The binder covers a face of small ribosomal subunit protein uS19 made of β-strands, the loops beside them and a neighbouring helical patch. This surface mixes aliphatic and aromatic side chains with polar and charged groups. The binder is an antibody Fv, whose heavy chain lies over the strands while its light chain reaches the helical patch.

Target sequence: MPRSVKKGPFYDNHLLVKVLKQKDLKNKKVIKTWSRRSTILPQFRGNTFAVYNGRVHIPVYINEDMVGHKLGEFSPTRTYRGHDKKDKKIQKK

Starting design: VH: EVQLVQSGAEVKKPGESLKISCKGSGYDFDNYNIGWVRQMPGKGLEWMGIINEAIDFLRYSPSFQGQVTISADKSITTAYLQWSSLKASDTAMYYCARVSFHEHPGVVDLWGQGTLVTVSS VL: DIVMTQTPLSSPVTLGQPASISCRSSQSLVSKFRPTQLSWLQQRPGQPPRLLIYEVSNRFSGVPDRFSGSGAGTDFTLKISRVEAEDVGVYYCMQGQQQPYTFGGGTKVEIK

Modelled complex:
Amino acid sequence: MPRSVKKGPFYDNHLLVKVLKQKDLKNKKVIKTWSRRSTILPQFRGNTFAVYNGRVHIPVYINEDMVGHKLGEFSPTRTYRGHDKKDKKIQKK
Amino acid sequence: EVQLVQSGAEVKKPGESLKISCKGSGYDFDNYNIGWVRQMPGKGLEWMGIINEAIDFLRYSPSFQGQVTISADKSITTAYLQWSSLKASDTAMYYCARVSFHEHPGVVDLWGQGTLVTVSS
Amino acid sequence: DIVMTQTPLSSPVTLGQPASISCRSSQSLVSKFRPTQLSWLQQRPGQPPRLLIYEVSNRFSGVPDRFSGSGAGTDFTLKISRVEAEDVGVYYCMQGQQQPYTFGGGTKVEIK
Repeated sequence: MPRSVKKGPFYDNHLLVKVLKQKDLKNKKVIKTWSRRSTILPQFRGNTFAVYNGRVHIPVYINEDMVGHKLGEFSPTRTYRGHDKKDKKIQKK
Repeated sequence: EVQLVQSGAEVKKPGESLKISCKGSGYDFDNYNIGWVRQMPGKGLEWMGIINEAIDFLRYSPSFQGQVTISADKSITTAYLQWSSLKASDTAMYYCARVSFHEHPGVVDLWGQGTLVTVSS
Repeated sequence: DIVMTQTPLSSPVTLGQPASISCRSSQSLVSKFRPTQLSWLQQRPGQPPRLLIYEVSNRFSGVPDRFSGSGAGTDFTLKISRVEAEDVGVYYCMQGQQQPYTFGGGTKVEIK
């Protein structure tokens, strides 16, 4: 199957759809996502994404300085990787 | 009124189980995290862990991992702290705490009244 | 884990005089993308803690202006410009920068 080369930065389109659906809401809902590779768009500002890090979803509030970065940059896997007991647990299972 | 209301004081023996509760009211429960804090008699505050069931968020401080269970039921806006087998060293005051995670992540702006747990033989 | 070290452990203060409490973190609390999440809490005798200061220097709603916070990086200070009888209690710094959150050891403020 040929892969299309996307113009501009990658993002999961249904994230933008969810953001736009709540654009004018007074009390915005947290958007839960596994899409660590999605680029943070300007429209994402003022929203909170719960971004999966391999174990849990980490809440990430989007501000102006984050635009252009990836969601996964703010949901680090370091605590997951750096925990010896997780590695040993995986071995035993 | 915005508040966290904890279950009443407990007097227990070593080896018994216990589940204490923290009910949030007057605010959108899913939009805040709930943390648990221990204060042993005459001592300072210790962070135990934090939960938001609505977003599958649960983290324990390392010294409490495996020692307690933190859970919640968002349908009744209640968080729980649970021991399967209490020790005398679990004697302490336990607070629940409301934690922001939007614009001001990691700010505790509301505290429960505390639940005193006494474990003695 | 980020270790928070408070000094002094005890601060007896003459009524109406200033008090100053220091908090030092084991690593920098600076972040490019988030405010420095350093809070100060007050625990009066027999009461739960309450928030005084968040994000280093912002007073929480209802907190008197005699309380002020300052600092950056690893070094933070809470000041009470004129201590009143109601200020007796234990003060804690808290970092909310990264999990697990951690507290300083506390500073007892009392009237001498």

All structures here are computed, so every effect on binding is a prediction and none is a measurement. Binder residues carry the prefix H: or L: for the heavy or light chain, and target residues have no prefix. Numbering runs sequentially along each chain and follows no antibody scheme.

## Variant 1: H:H102G

In CDR-H3 of the starting design, H:H102 hydrogen-bonds to T48 and rests against T48 and Y61. Replacing it with glycine puts the variant far behind in the prediction. The binder can no longer be placed on the target with confidence, so no new contacts can be described. Loss of the side chain and a more flexible loop may both contribute.

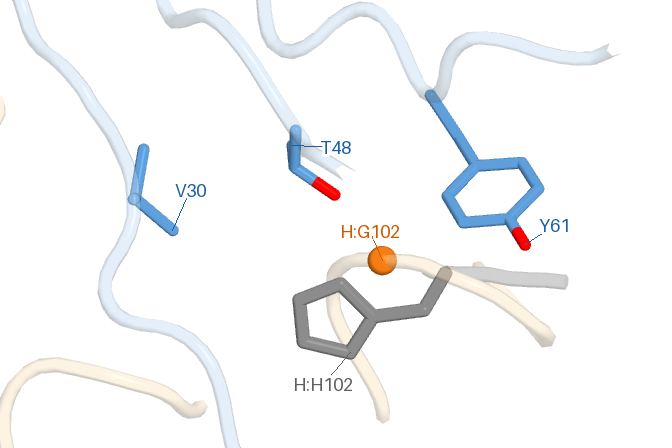
H:H102G beside V30, T48 and Y61, with the old side chain in gray, the new residue in orange and target residues in blue. Dashes in these pictures mark polar contacts in a single prediction; a bond that most other predictions lack is treated as absent in the text.

## Variant 2: H:F101I

Isoleucine replaces the adjacent H:F101, whose ring lies against V30, T48 and P59. This variant comes out ahead in the prediction and becomes the running best. H:I101 still touches V30 and P59 and now meets T48 through a backbone hydrogen bond, while H:N31 gains a hydrogen bond to the backbone of K28. The more compact side chain probably lets the surrounding loops settle against the target.

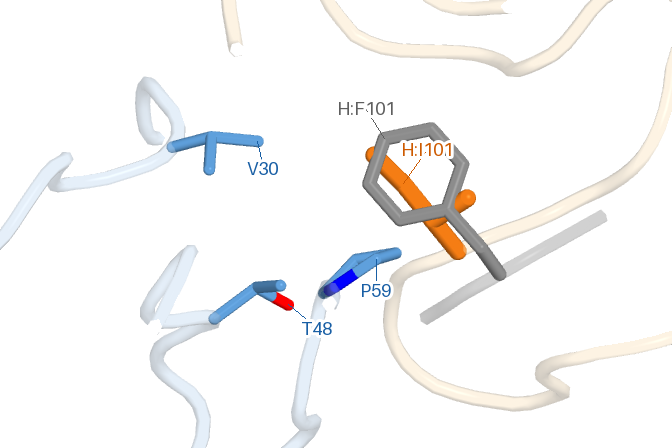
H:F101I with V30, T48 and P59.

## Variant 3: L:R34Y

L:R34 in CDR-L1, which only grazes N63 and M66, becomes tyrosine. The prediction places the variant ahead, and the substitution is carried forward with H:F101I. The tyrosine hydrogen-bonds to the backbone of Y61 and lies against Y61, N63, M66 and Q91, and H:P105 gains contact with K93. A rigid ring tipped with a hydroxyl seems to suit this partly nonpolar surface better than a flexible, charged chain.

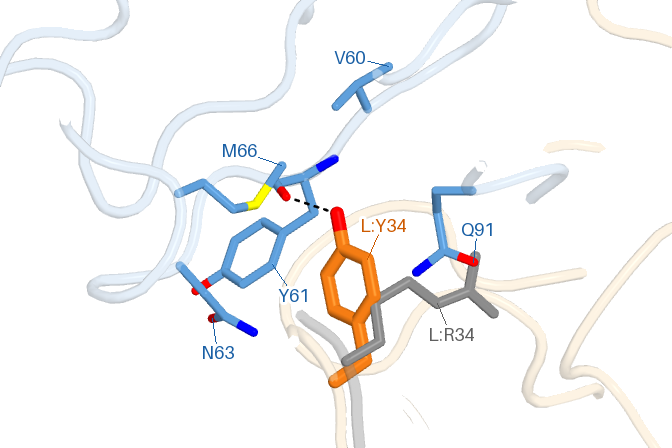
L:R34Y with V60, Y61, N63, M66 and Q91.

## Variant 4: H:H102I

In the running best, H:H102 hydrogen-bonds to T48 and the backbone of G46, and touches N47 and Y61. With isoleucine in its place, the design comes out behind. Only the contact with Y61 survives. An aliphatic side chain cannot replace the hydrogen bonds of an imidazole, which suggests that this position needs polar groups as well as volume.

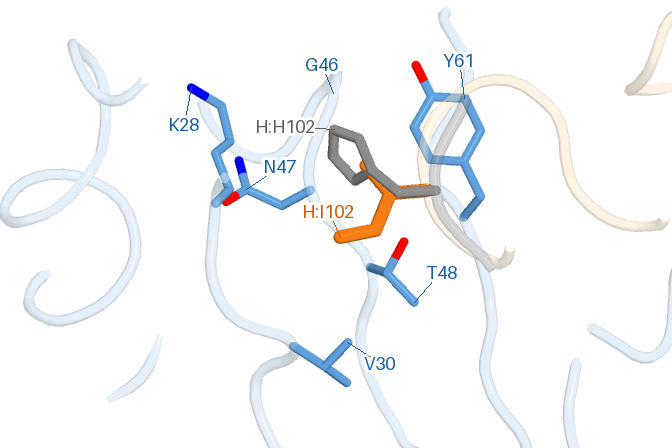
H:H102I with nearby G46, N47, T48 and Y61.

## Variant 5: L:F33M

Methionine replaces L:F33, which sits against D65, M66, H69 and F74 and makes a backbone hydrogen bond to N63. The variant falls far behind in the prediction. Methionine retains these contacts except that with H69, and H:F57 parts from H57. A flexible chain probably fills the helical patch less well than a flat ring.

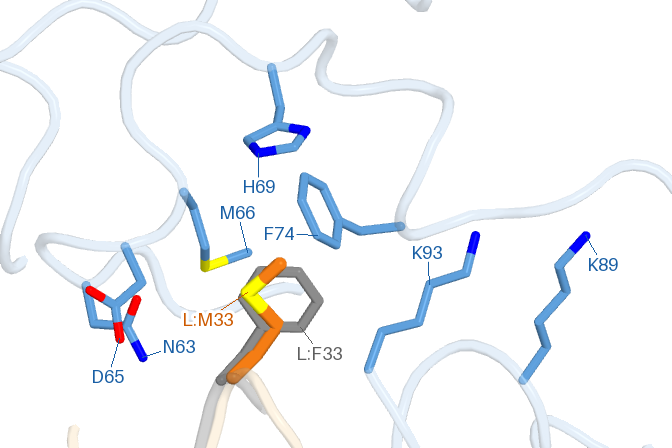
L:F33M with nearby N63, D65, M66, H69 and F74.

## Variant 6: H:I55W

H:I55 in CDR-H2 contacts V30, A50 and P59 and forms a backbone hydrogen bond to H57. Tryptophan here comes out far behind the running best. It touches V30, K32, A50 and H57 but gives up P59 and the hydrogen bond. Elsewhere, H:N31 loses its bond to the V30 backbone, H:F57 leaves H57 and H:P105 leaves Y61. The indole appears too large for the site, disturbing contacts across the heavy-chain loops.

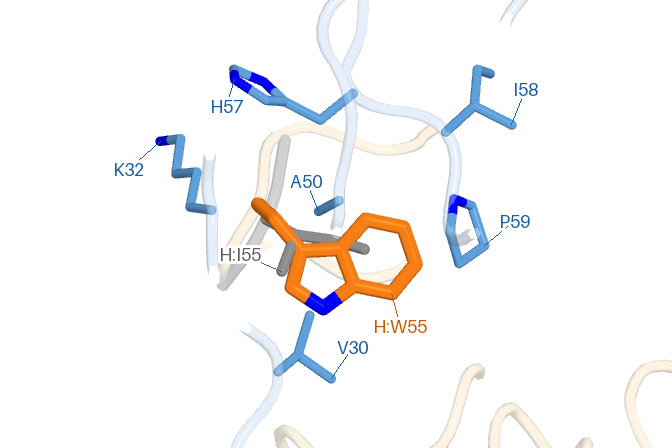
H:I55W with V30, K32, A50, H57, I58 and P59.

## Variant 7: H:R59K

H:R59 in CDR-H2 lies against R78, bringing like charges together. Changing it to lysine leaves the prediction about level, and the running best stands. Lysine makes no lasting contact with the target, so any relief from repulsion may be offset by lost packing.

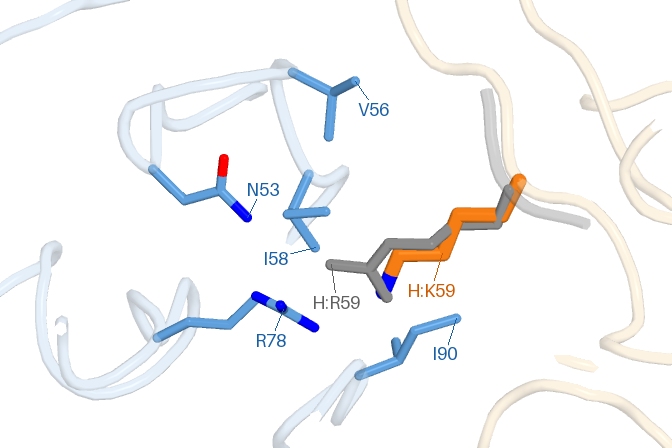
H:R59K with N53, V56, I58, R78 and I90.

## Variant 8: L:Y34G

Glycine replaces L:Y34, which bonds to the Y61 backbone and touches Y61, N63, M66 and Q91. This variant comes out behind in the prediction. Glycine merely brushes N63, the binder shifts on the target, and H:P105 loses K93. The result is consistent with the tyrosine side chain helping to seat the light chain.

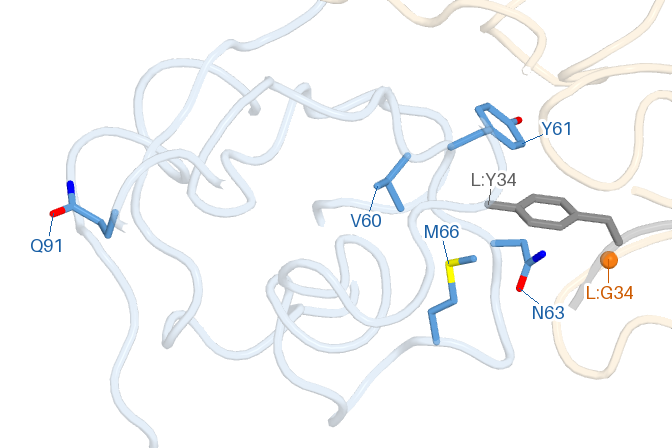
L:Y34G with V60, Y61, N63, M66 and Q91.

## Variant 9: L:Y101K

L:Y101 in CDR-L3, in marginal contact with K92 and K93 at the target's C-terminus, becomes lysine. The variant comes out neither ahead nor behind and is not retained. Lysine finds no stable partner, and the contact between H:P105 and K93 disappears. These contacts with the tail seem to contribute little.

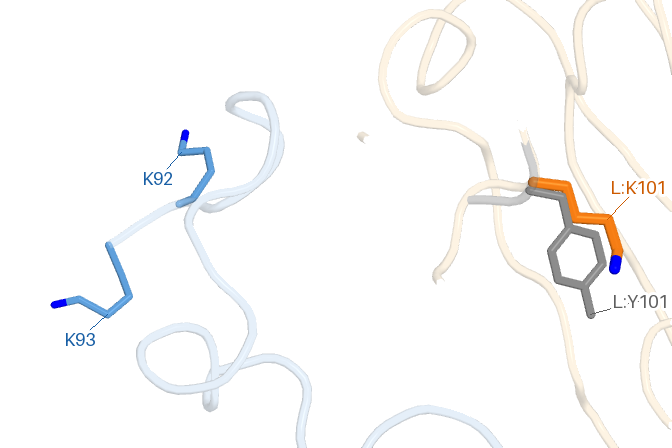
L:Y101K with K92 and K93.

## Variant 10: H:N33M

Methionine is substituted for H:N33 in CDR-H1, which scarcely reaches P59 and K93. The prediction is essentially unchanged, so asparagine stays. Methionine settles against P59 and the binder moves, with H:H102 gaining a hydrogen bond to the K28 backbone while H:F57 loses H57 and H:P105 loses K93. The gains and losses plausibly cancel.

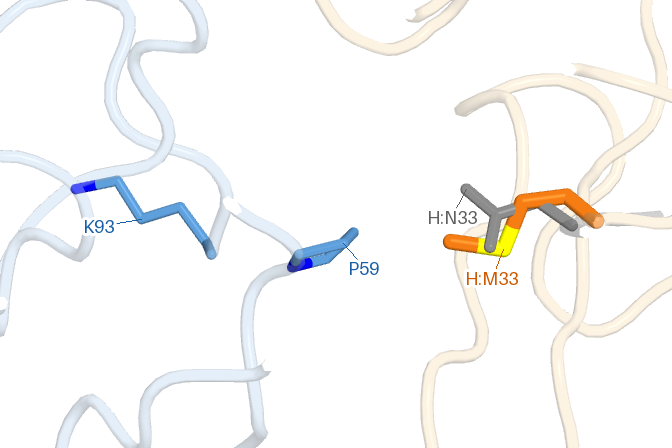
H:N33M with P59 and K93.

## Variant 11: H:P105G

H:P105 in CDR-H3 rests on Y61 and K93. Exchanging it for glycine leaves the design far behind in the prediction. Glycine holds no steady contact and the binder shifts: H:E103 leaves Y61, H:F57 leaves H57, and H:I101 trades its backbone hydrogen bond to T48 for simple packing. Because proline restricts the backbone, it probably shapes the loop for its neighbours in addition to making its own contacts.

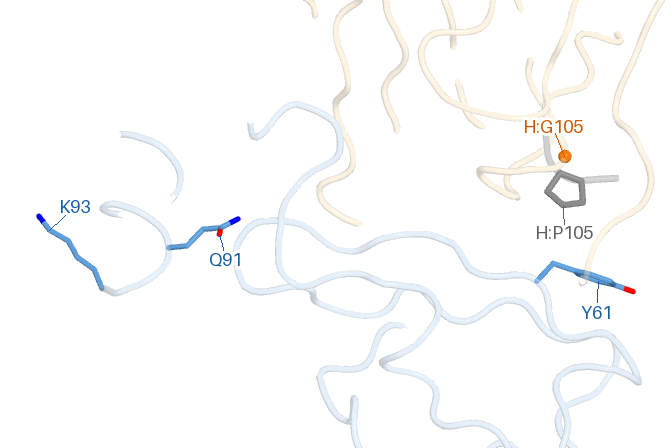
H:P105G with Y61, Q91 and K93.

## Variant 12: L:G96S

Serine replaces L:G96 in CDR-L3, which has only a glancing contact with K93. The variant comes out ahead, and L:G96S joins H:F101I+L:R34Y in the running best. Serine has no persistent contact with the target, the binder's position changes, and H:P105 loses K93. The contacts do not explain the gain, although an effect on loop conformation is possible.

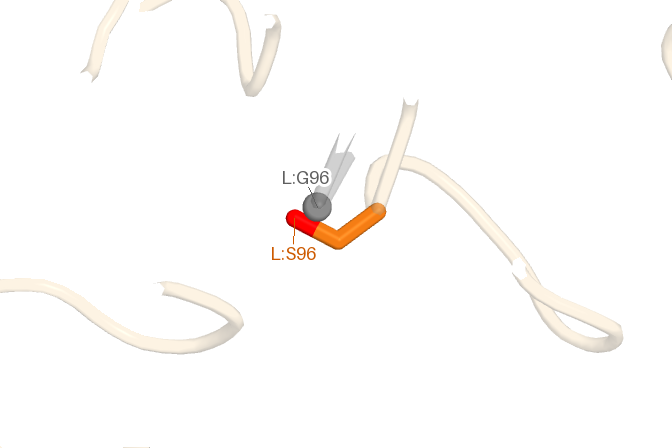
L:G96S, with no target residue near enough to be drawn.

## Variant 13: H:I101S

H:I101, which touches V30 and P59 and makes a backbone hydrogen bond to T48, becomes serine. The prediction puts this variant far behind. Serine preserves the hydrogen bond and the contact with P59 but does not reach V30. The backbone bond is apparently insufficient without a nonpolar side chain spanning V30 and P59.

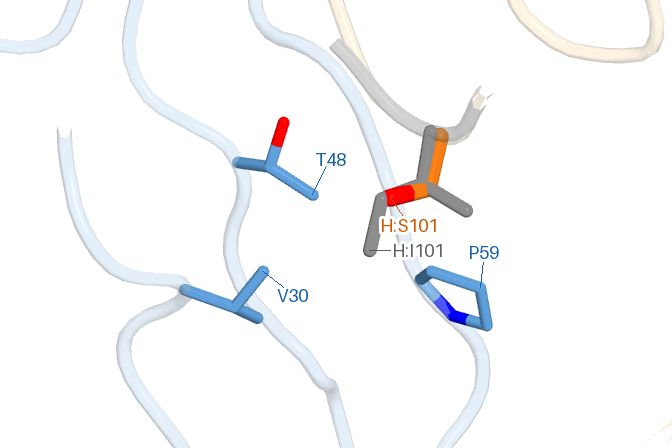
H:I101S with V30, T48 and P59.

## Variant 14: H:I101L

The same isoleucine, lying against V30 and P59, is exchanged for its isomer leucine. This too comes out far behind the running best. Leucine keeps the backbone bond to T48 but leans on T48 in place of V30 and P59. The binder shifts, and H:N31 loses its bond to the V30 backbone. As size and hydrophobicity hardly change, the likely cause is shape: isoleucine branches at the β-carbon, and leucine one carbon further out.

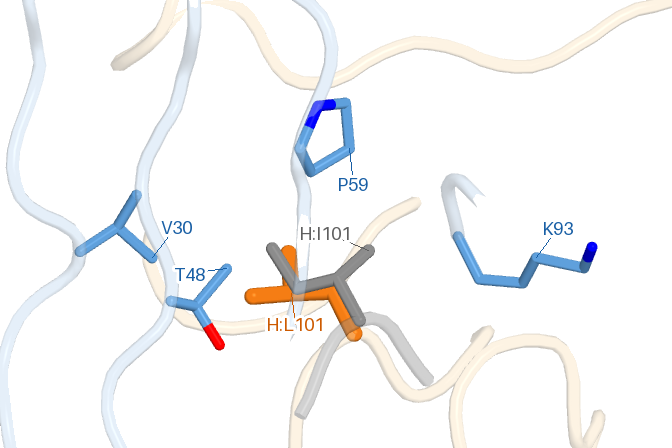
H:I101L with V30, T48, P59 and K93.

## Variant 15: L:F33R

Arginine takes the place of L:F33 against D65, M66, H69 and F74. In the prediction, the variant ends far behind. It retains M66, F74 and the backbone bond to N63 but loses D65 and H69, and L:Y34 separates from M66. A backbone hydrogen bond gained between H:I55 and H57 does not compensate. No salt bridge forms with D65, and, as with methionine, the missing aromatic ring is the probable cost.

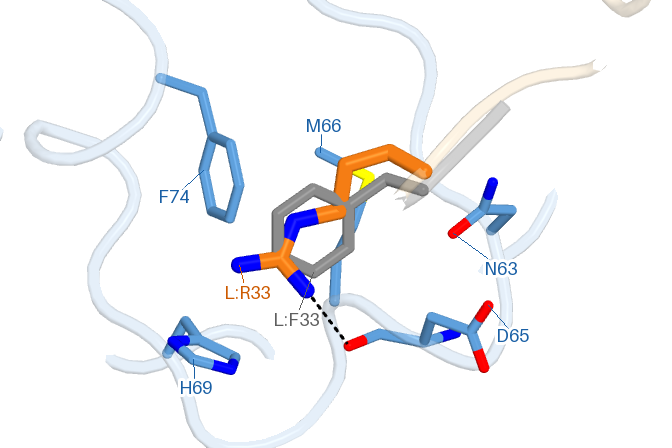
L:F33R with N63, D65, M66, H69 and F74.

## Variant 16: H:I101F

This substitution restores the starting phenylalanine where H:I101 contacts V30 and P59 and bonds to T48. It comes out far behind in the prediction. The ring touches V30, T48 and P59, but the backbone hydrogen bond is gone. In CDR-H1, H:D28 loses its salt bridge with K29, and H:N31 its bonds to the backbone of K28 and V30. These losses support the inference that a bulky ring here keeps the neighbouring loop from seating.

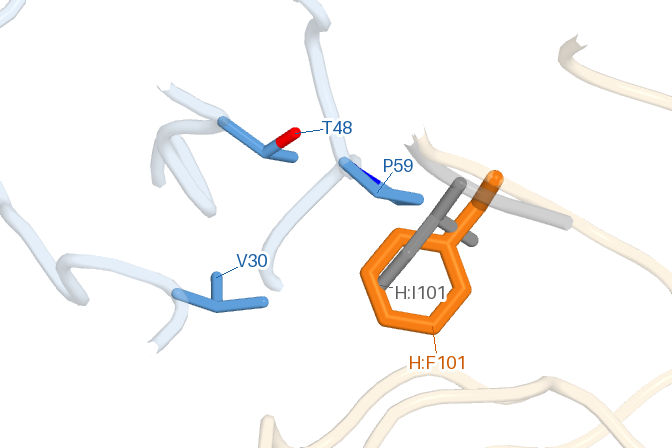
H:I101F with V30, T48 and P59.

## Variant 17: L:Y34T

L:Y34, now bonded to the Y61 backbone and resting on Y61, N63 and M66, is changed to threonine. The variant falls behind the running best. Threonine only skims N63 and M66, and the binder shifts. Although it has a hydroxyl, it is presumably too short to reach the Y61 backbone or cover the surface beneath the ring.

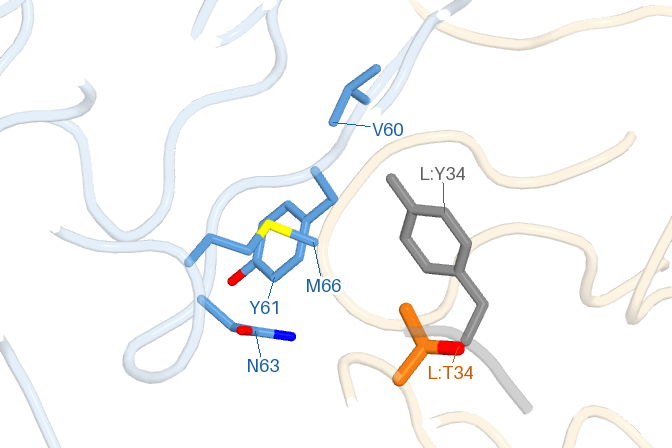
L:Y34T with V60, Y61, N63 and M66.

## The resulting design and its interface

The best design overall is variant 12, H:F101I+L:R34Y+L:G96S, which comes out far ahead of the starting design in the prediction. Its interface is modelled with moderate confidence.

Final design: VH: EVQLVQSGAEVKKPGESLKISCKGSGYDFDNYNIGWVRQMPGKGLEWMGIINEAIDFLRYSPSFQGQVTISADKSITTAYLQWSSLKASDTAMYYCARVSIHEHPGVVDLWGQGTLVTVSS VL: DIVMTQTPLSSPVTLGQPASISCRSSQSLVSKFYPTQLSWLQQRPGQPPRLLIYEVSNRFSGVPDRFSGSGAGTDFTLKISRVEAEDVGVYYCMQSQQQPYTFGGGTKVEIK

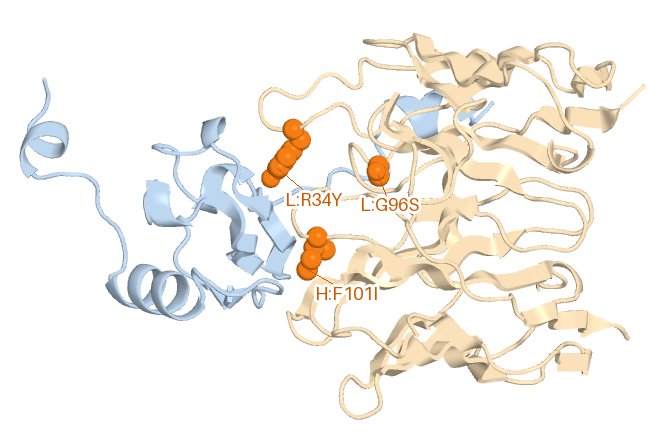
The whole final complex, with the target in pale blue, the binder in pale orange and the side chains that differ from the start as orange spheres.

On the strands, the predictions favor compact, β-branched nonpolar side chains against V30 and P59. Isoleucine at H:101 is strongly preferred to serine, leucine or phenylalanine, and isoleucine at H:55 to tryptophan. Within CDR-H3, they also favor a histidine at H:102 that can hydrogen-bond to T48, and a proline at H:105 against Y61. Around this core, H:D28 and H:D56 form salt bridges with K29 and K32, H:N31 bonds to the backbone of K28 and V30, H:F57 covers H57, I58 and P59, and H:E103 touches Y61. No variant changes these surrounding binder residues, so their individual importance is untested.

On the light chain, the predictions favor adjacent aromatic residues, with phenylalanine at L:33 on the helical patch and tyrosine at L:34 reaching the Y61 backbone. Serine is preferred to glycine at L:96 for reasons the contacts leave open, while the substitutions tried at H:33, H:59 and L:101 make little difference. For predicted binding, the changes to avoid are added bulk or altered shape against V30 and P59, loss of the polar side chain at H:102, glycine at H:102 or H:105, and removal of either aromatic ring in CDR-L1.